Client: I have a nanobody design against a PRD domain-containing protein from Erysipelotrichales. How does it sit?

Target: FITLHIHSAISVNKVGQSMEVMRVIREFFKKLQADLNIRIDANSLSYIRLMNHIKFLLLRLNNNEELQMDITEFTKEKFPFAYEQARVLCEQLSHVLRKDLPDSELGYLALHMERILSSTSIS

Starting nanobody: QVQLVEYGGGSVQAGGYLRLSCVASGSVDGIDFMGWYRQAPGKERELVASILDGVITRYADSVKGRFTISRDNAKNTVYLQMNSLKPEDTAVYYCAAVHLENVDKGYWGQGTQVTVSS

Folding the sequences together gives this model.
Amino acid sequence: FITLHIHSAISVNKVGQSMEVMRVIREFFKKLQADLNIRIDANSLSYIRLMNHIKFLLLRLNNNEELQMDITEFTKEKFPFAYEQARVLCEQLSHVLRKDLPDSELGYLALHMERILSSTSIS
Amino acid sequence: QVQLVEYGGGSVQAGGYLRLSCVASGSVDGIDFMGWYRQAPGKERELVASILDGVITRYADSVKGRFTISRDNAKNTVYLQMNSLKPEDTAVYYCAAVHLENVDKGYWGQGTQVTVSS
Repeated sequence: FITLHIHSAISVNKVGQSMEVMRVIREFFKKLQADLNIRIDANSLSYIRLMNHIKFLLLRLNNNEELQMDITEFTKEKFPFAYEQARVLCEQLSHVLRKDLPDSELGYLALHMERILSSTSIS
Repeated sequence: QVQLVEYGGGSVQAGGYLRLSCVASGSVDGIDFMGWYRQAPGKERELVASILDGVITRYADSVKGRFTISRDNAKNTVYLQMNSLKPEDTAVYYCAAVHLENVDKGYWGQGTQVTVSS
């Protein structure tokens, strides 16, 4: 019973955390669409890939794991706007998660952000 | 499920040149980012040159104007042309690739030694 209760509590906490993260991301992109006067398709491959990345980011944070490859300087130099948007999203995620995200996560979020912005900037 | 193999390392005199290649095999569809890192003894691994989508390139300041990265998508191969080599370029050079479709998995080659003597 004790083991089952612990697993159940952990599962409920992870579901609640995931729902807060999803809300933060939705609100972030709602604001971004309004600010830029663009449409971002939540069914797009690039958006789905961002959401999958975030799911594994949560797992890495729970396990105190970091990504092995840091691409942050590349994205900062080549995609400065997407990088800045990713930095803002990272701050909002850190606030909800009550944890600092490793710097390596920022580089990947910036690449995902660039993919989303590139796929919708014309529409 | 991606394997990276580096070729072309070796020893040269300062001012010489080398061309490294890195062949990717396995689940190579969806590799977006490829690059070359290097690690000198006692130092951290540093990004030397990178290429996104076969087109967008970035270089470390220490190699700008001397090194050129390129990618042959048909062969799933990335190249590093290294000109005007300096003793400071001596390191193990690692190929790296990012496969965003597979939960942003990064892959490393085993490395190839580059030695530049005075």

Consultant: Every structure and outcome here is a computed prediction, untested by experiment. Numbering is sequential along each chain, not by an antibody scheme.

The binder's F33, L52 and I56 gather around target F74, while its Y37, A96 and W108 meet target M69. CDR3 reaches the helical surface bearing target H53 and L111. Binder D32 and D53 form salt bridges with target R115, and binder E101 with target R49.

Client: What do L100V and V103P do in CDR3? The leucine rests on target L111, the valine on target F56.

Consultant: The modelled interface improves greatly, and this mutant becomes the working design. V100 touches target L111 and H112, while P103 lies against target H53, L67 and Y108. Binder D104 leaves target H53 and Y108 for a salt bridge with R60. Proline may hold the loop in a suitable shape, though neither substitution can take the credit alone.

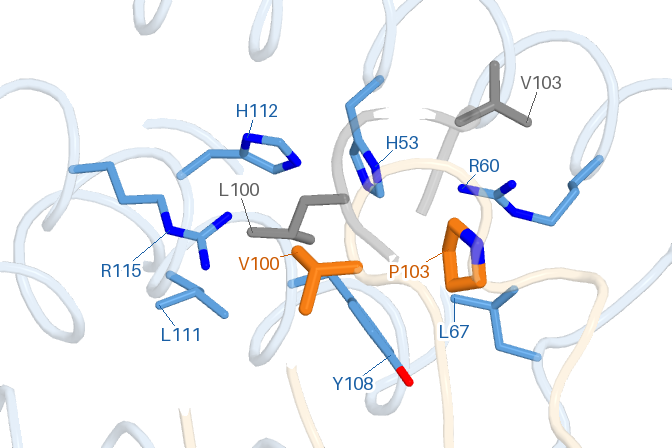
L100V and V103P near target H53, L67, Y108 and L111, with old side chains gray, new ones orange and target residues blue. Dashes in these pictures mark polar contacts in a single prediction; only those that persist from model to model count as bonds in the text.

Client: And F33Y in CDR1, where the ring meets target I71 and F74?

Consultant: It is predicted to be neutral, so F33 stays. Tyrosine keeps both contacts and adds target M69, suggesting that either ring serves.

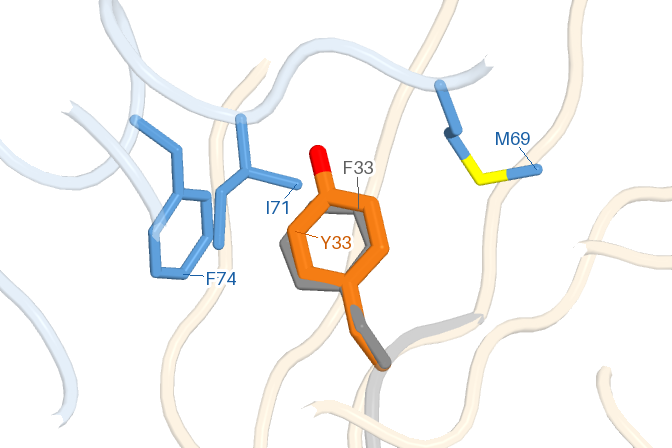
F33Y beside target M69, I71 and F74.

Client: What about D53F in CDR2 with D104K in CDR3? These aspartates pair with target R115 and R60, respectively.

Consultant: That mutant is expected to be a much weaker binder. F53 lies against target L111 and R115, K104 pairs with target E65, and binder E101 picks up R115. The new pairings apparently cannot make up for removing acids that face target arginines.

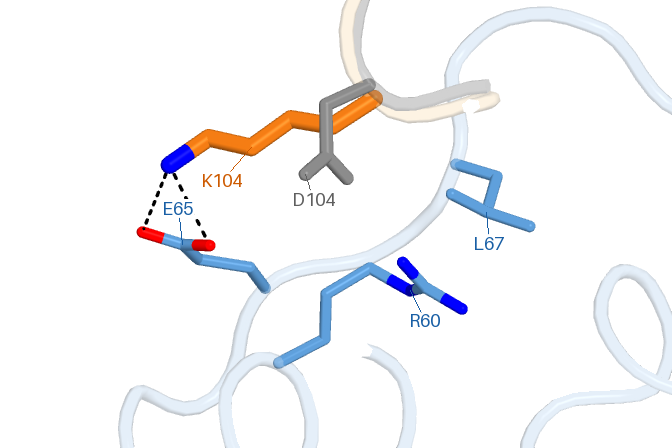
D104K with target R60, E65 and L67.

Client: How about R58K in CDR2 with A96L in CDR3? The arginine lies along target E73, F74 and E77, forming a salt bridge with the last, and the alanine touches target M69.

Consultant: The pair is inferior by the score. Both positions keep their contacts, and CDR3 even gains hydrogen bonds to target N52 and H53, so the contacts don't explain the decline.

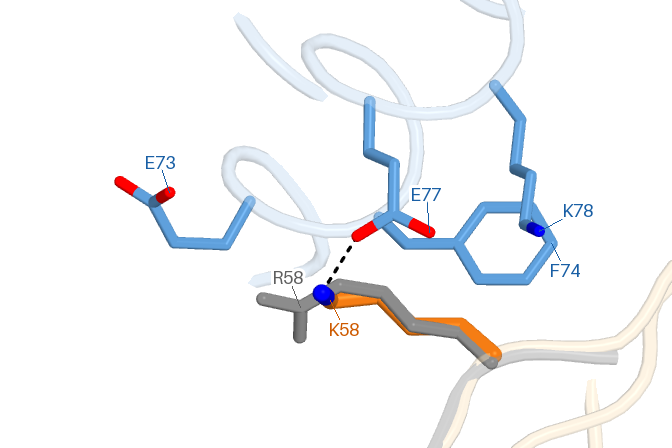
R58K alongside target E73, F74, E77 and K78.

Client: Suppose F33L comes with P103F. Binder F33 contacts target I71 and F74, and P103 contacts target H53, L67 and Y108.

Consultant: Together they are predicted to weaken binding sharply. The nanobody cannot be placed reliably, so its new contacts are unknown. Losing the ring at 33, the proline's constraint, or both could be responsible.

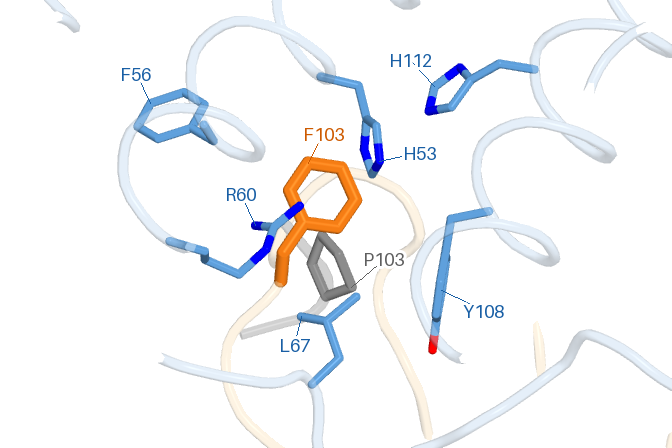
P103F laid onto the earlier design's pose, near target H53, F56, L67 and Y108.

Client: What of I56V in CDR2 with A97S in CDR3? The isoleucine sits against target F74, K78 and F79, while the alanine only grazes target M69.

Consultant: The modelled interface is essentially unchanged, and neither substitution is kept. Valine preserves the same contacts and serine stays peripheral, which probably explains the tolerance.

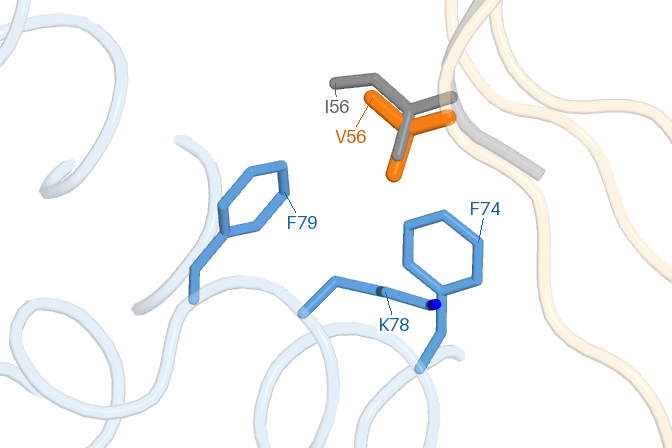
I56V against target F74, K78 and F79.

Client: And P103Q with Y107I, both in CDR3? The proline meets target H53, L67 and Y108, and the tyrosine hardly reaches target M69.

Consultant: This combination is predicted to be strongly deleterious, and no dependable pose emerges. A flexible, polar glutamine may be a poor stand-in for proline, but Y107I could also disturb the loop.

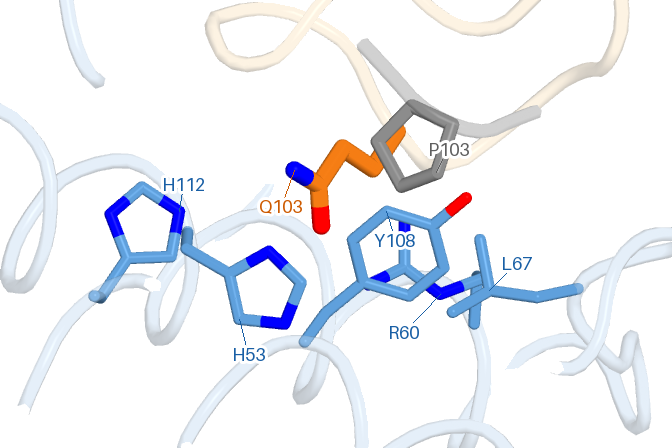
P103Q near target H53, L67 and Y108.

Client: What happens with D53W alone, replacing the aspartate paired with target R115?

Consultant: The mutant is expected to be a weaker binder. Tryptophan leans on target L111 and R115, and binder E101 gains a salt bridge to that arginine. Added bulk seems a poor exchange for the negative charge.

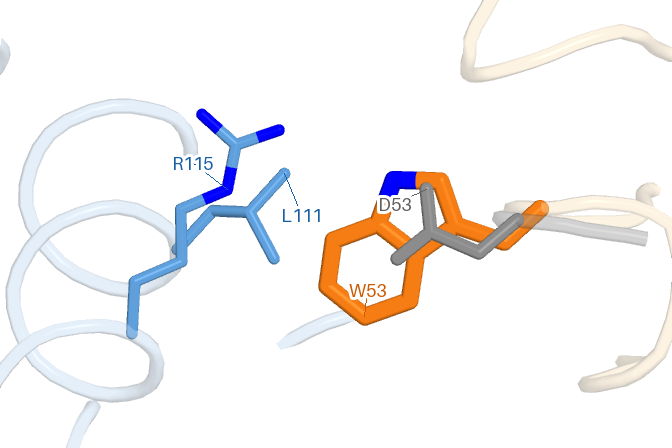
D53W beside target L111 and R115.

Client: And R58Y? That is the arginine running along target E73, F74 and E77, with a salt bridge to E77.

Consultant: R58Y is predicted to strengthen binding and joins the working design. Tyrosine touches the same residues without the salt bridge. Binder Y37, in the framework, gains contact with target M69 and a hydrogen bond to the backbone of target D70. Meanwhile, binder S50 loses its packing against target F74, and binder D61 approaches the like-charged target E77. A flat ring may fit this helix well enough to outweigh those costs.

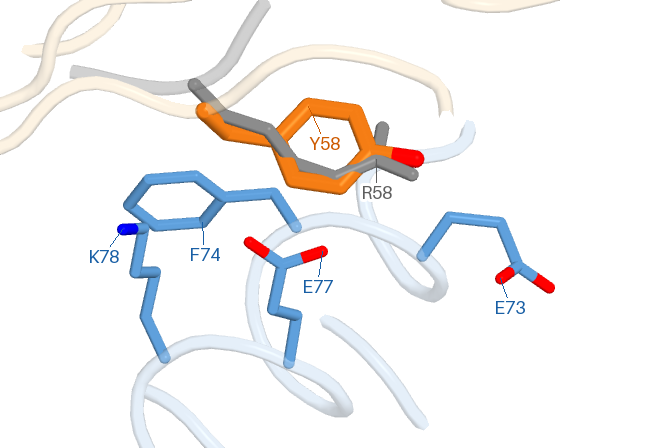
R58Y against target E73, F74, E77 and K78.

Client: How does D53L fare on that background? The aspartate still pairs with target R115.

Consultant: The modelled interface deteriorates. Leucine finds no lasting partner, and binder L52 and I56 both lose target F79. The salt bridge may help position CDR2 as a whole.

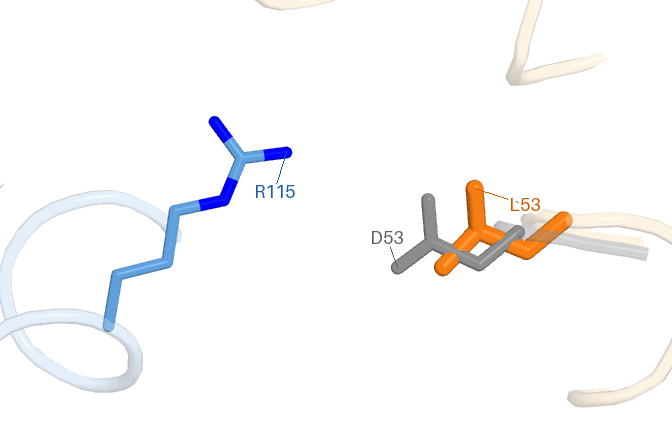
D53L near target R115.

Client: What about P103M alone, at the proline resting on target H53, L67 and Y108?

Consultant: It is predicted to be deleterious. Methionine touches target H112 instead, while binder V98 loses target M69 and binder V100 loses target L111. This suggests that proline organizes its neighbours as well as making its own contacts.

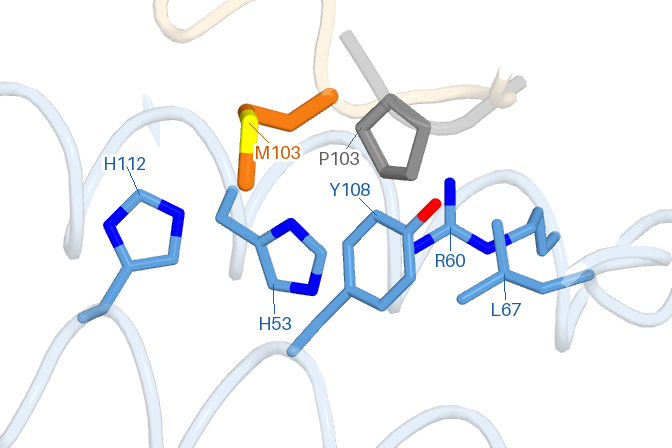
P103M among target H53, L67, Y108 and H112.

Client: And S50V in CDR2 with E101W in CDR3? The serine just brushes target F74, and the glutamate now pairs with target R49 and R115.

Consultant: By the score, this mutant is inferior. V50 meets target F74, and W101 lies against target R49, H112 and R115, but the glutamate's salt bridges are gone. Binder D32 also loses its bridge to R115, and binder L52 leaves target F79 and L111. Lost charge pairing is a plausible cause, though S50V may contribute.

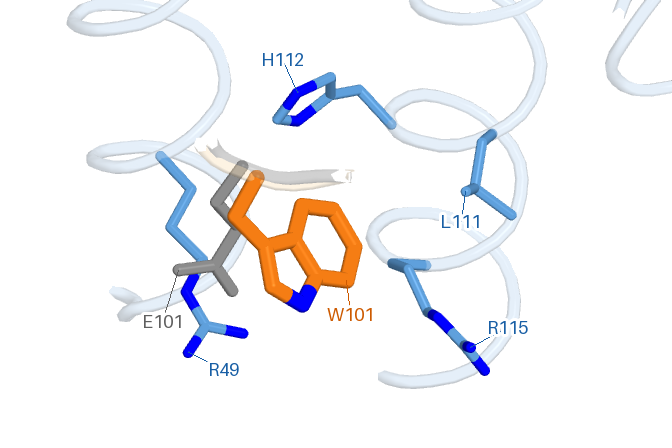
E101W with target R49, L111, H112 and R115.

Client: What do A97Y and V100L do? The alanine is at the fringe of target M69, and the valine touches target L111.

Consultant: They are predicted to weaken binding. Y97 remains marginal, L100 reaches target Y108 as well as L111, and binder Y37 loses target M69. Extra bulk at either position may shift how the nanobody sits.

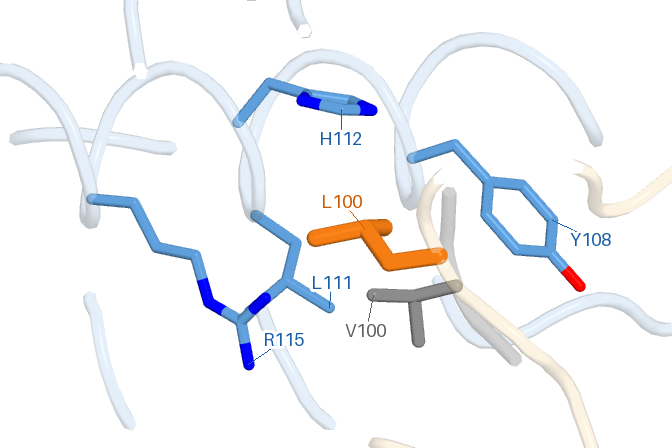
V100L near target Y108, L111, H112 and R115.

Client: And V100A with P103A? The valine contacts target L111, and the proline target H53, L67 and Y108.

Consultant: Here the modelled interface deteriorates. A100 has no consistent contact and A103 moves to target F56, while binder V98 gains target Y108. The alanines may cover too little surface or let the loop rearrange.

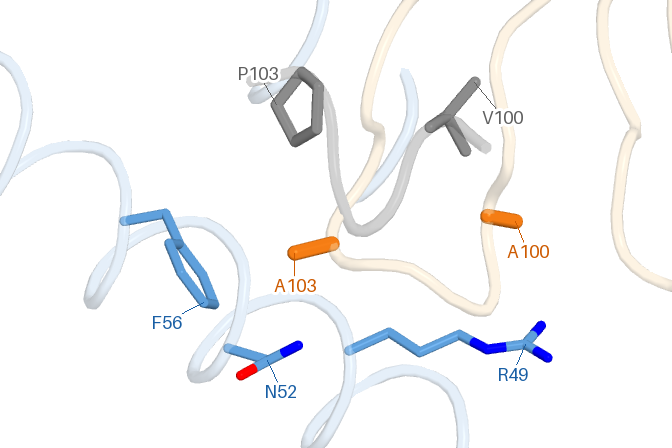
P103A and V100A near target R49, N52 and F56, with the old binder laid onto the new pose.

Client: What about F33V with T57W in CDR2? The phenylalanine now touches target M69, I71 and F74, and the threonine makes a backbone hydrogen bond to target K78.

Consultant: A far weaker binder is expected, with a pose too uncertain to read. Valine may underfill the space the ring occupies, but the tryptophan's effect cannot be separated out.

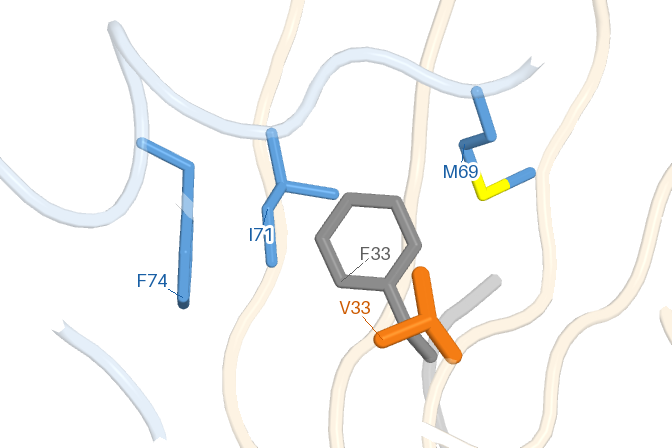
F33V beside target M69, I71 and F74.

Client: Which design is best overall?

Consultant: The one carrying R58Y, L100V and V103P. It is far superior to the start by the score, and its interface is predicted with confidence.

Its sequence: QVQLVEYGGGSVQAGGYLRLSCVASGSVDGIDFMGWYRQAPGKERELVASILDGVITYYADSVKGRFTISRDNAKNTVYLQMNSLKPEDTAVYYCAAVHVENPDKGYWGQGTQVTVSS

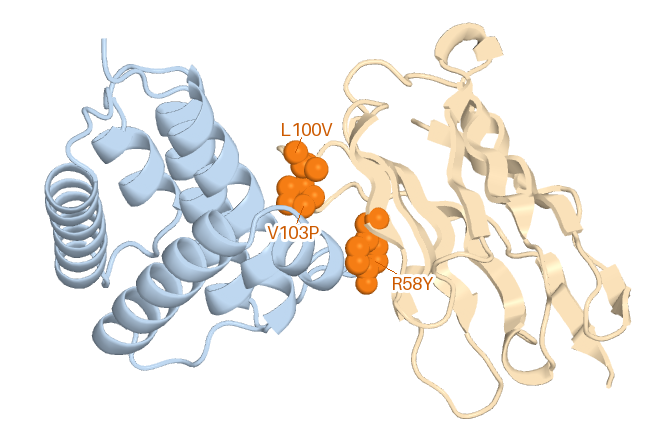
The whole final complex, with the target pale blue, the binder pale orange and side chains that differ from the start as orange spheres.

Client: So what does this target want from a binder?

Consultant: The predictions favor hydrophobic cover over target M69, I71, F74 and F79. The binder supplies it with an aromatic ring at 33, tyrosines at 37 and 58, and aliphatic side chains at 52 and 56. In CDR3 they favor valine at 100 against target L111, together with proline at 103 against target H53, L67 and Y108.

They also favor acids facing the target's arginines: binder D32 and D53 at R115, E101 at R49 and R115, and D104 at R60. Not every salt bridge is needed, as R58Y shows, and conservative substitutions at binder 56 and 97 appear tolerated.

They disfavor hydrophobic replacements for binder D53 and giving up P103. On the less direct evidence of paired substitutions, they also argue against removing the ring at 33 or the acids at 101 and 104.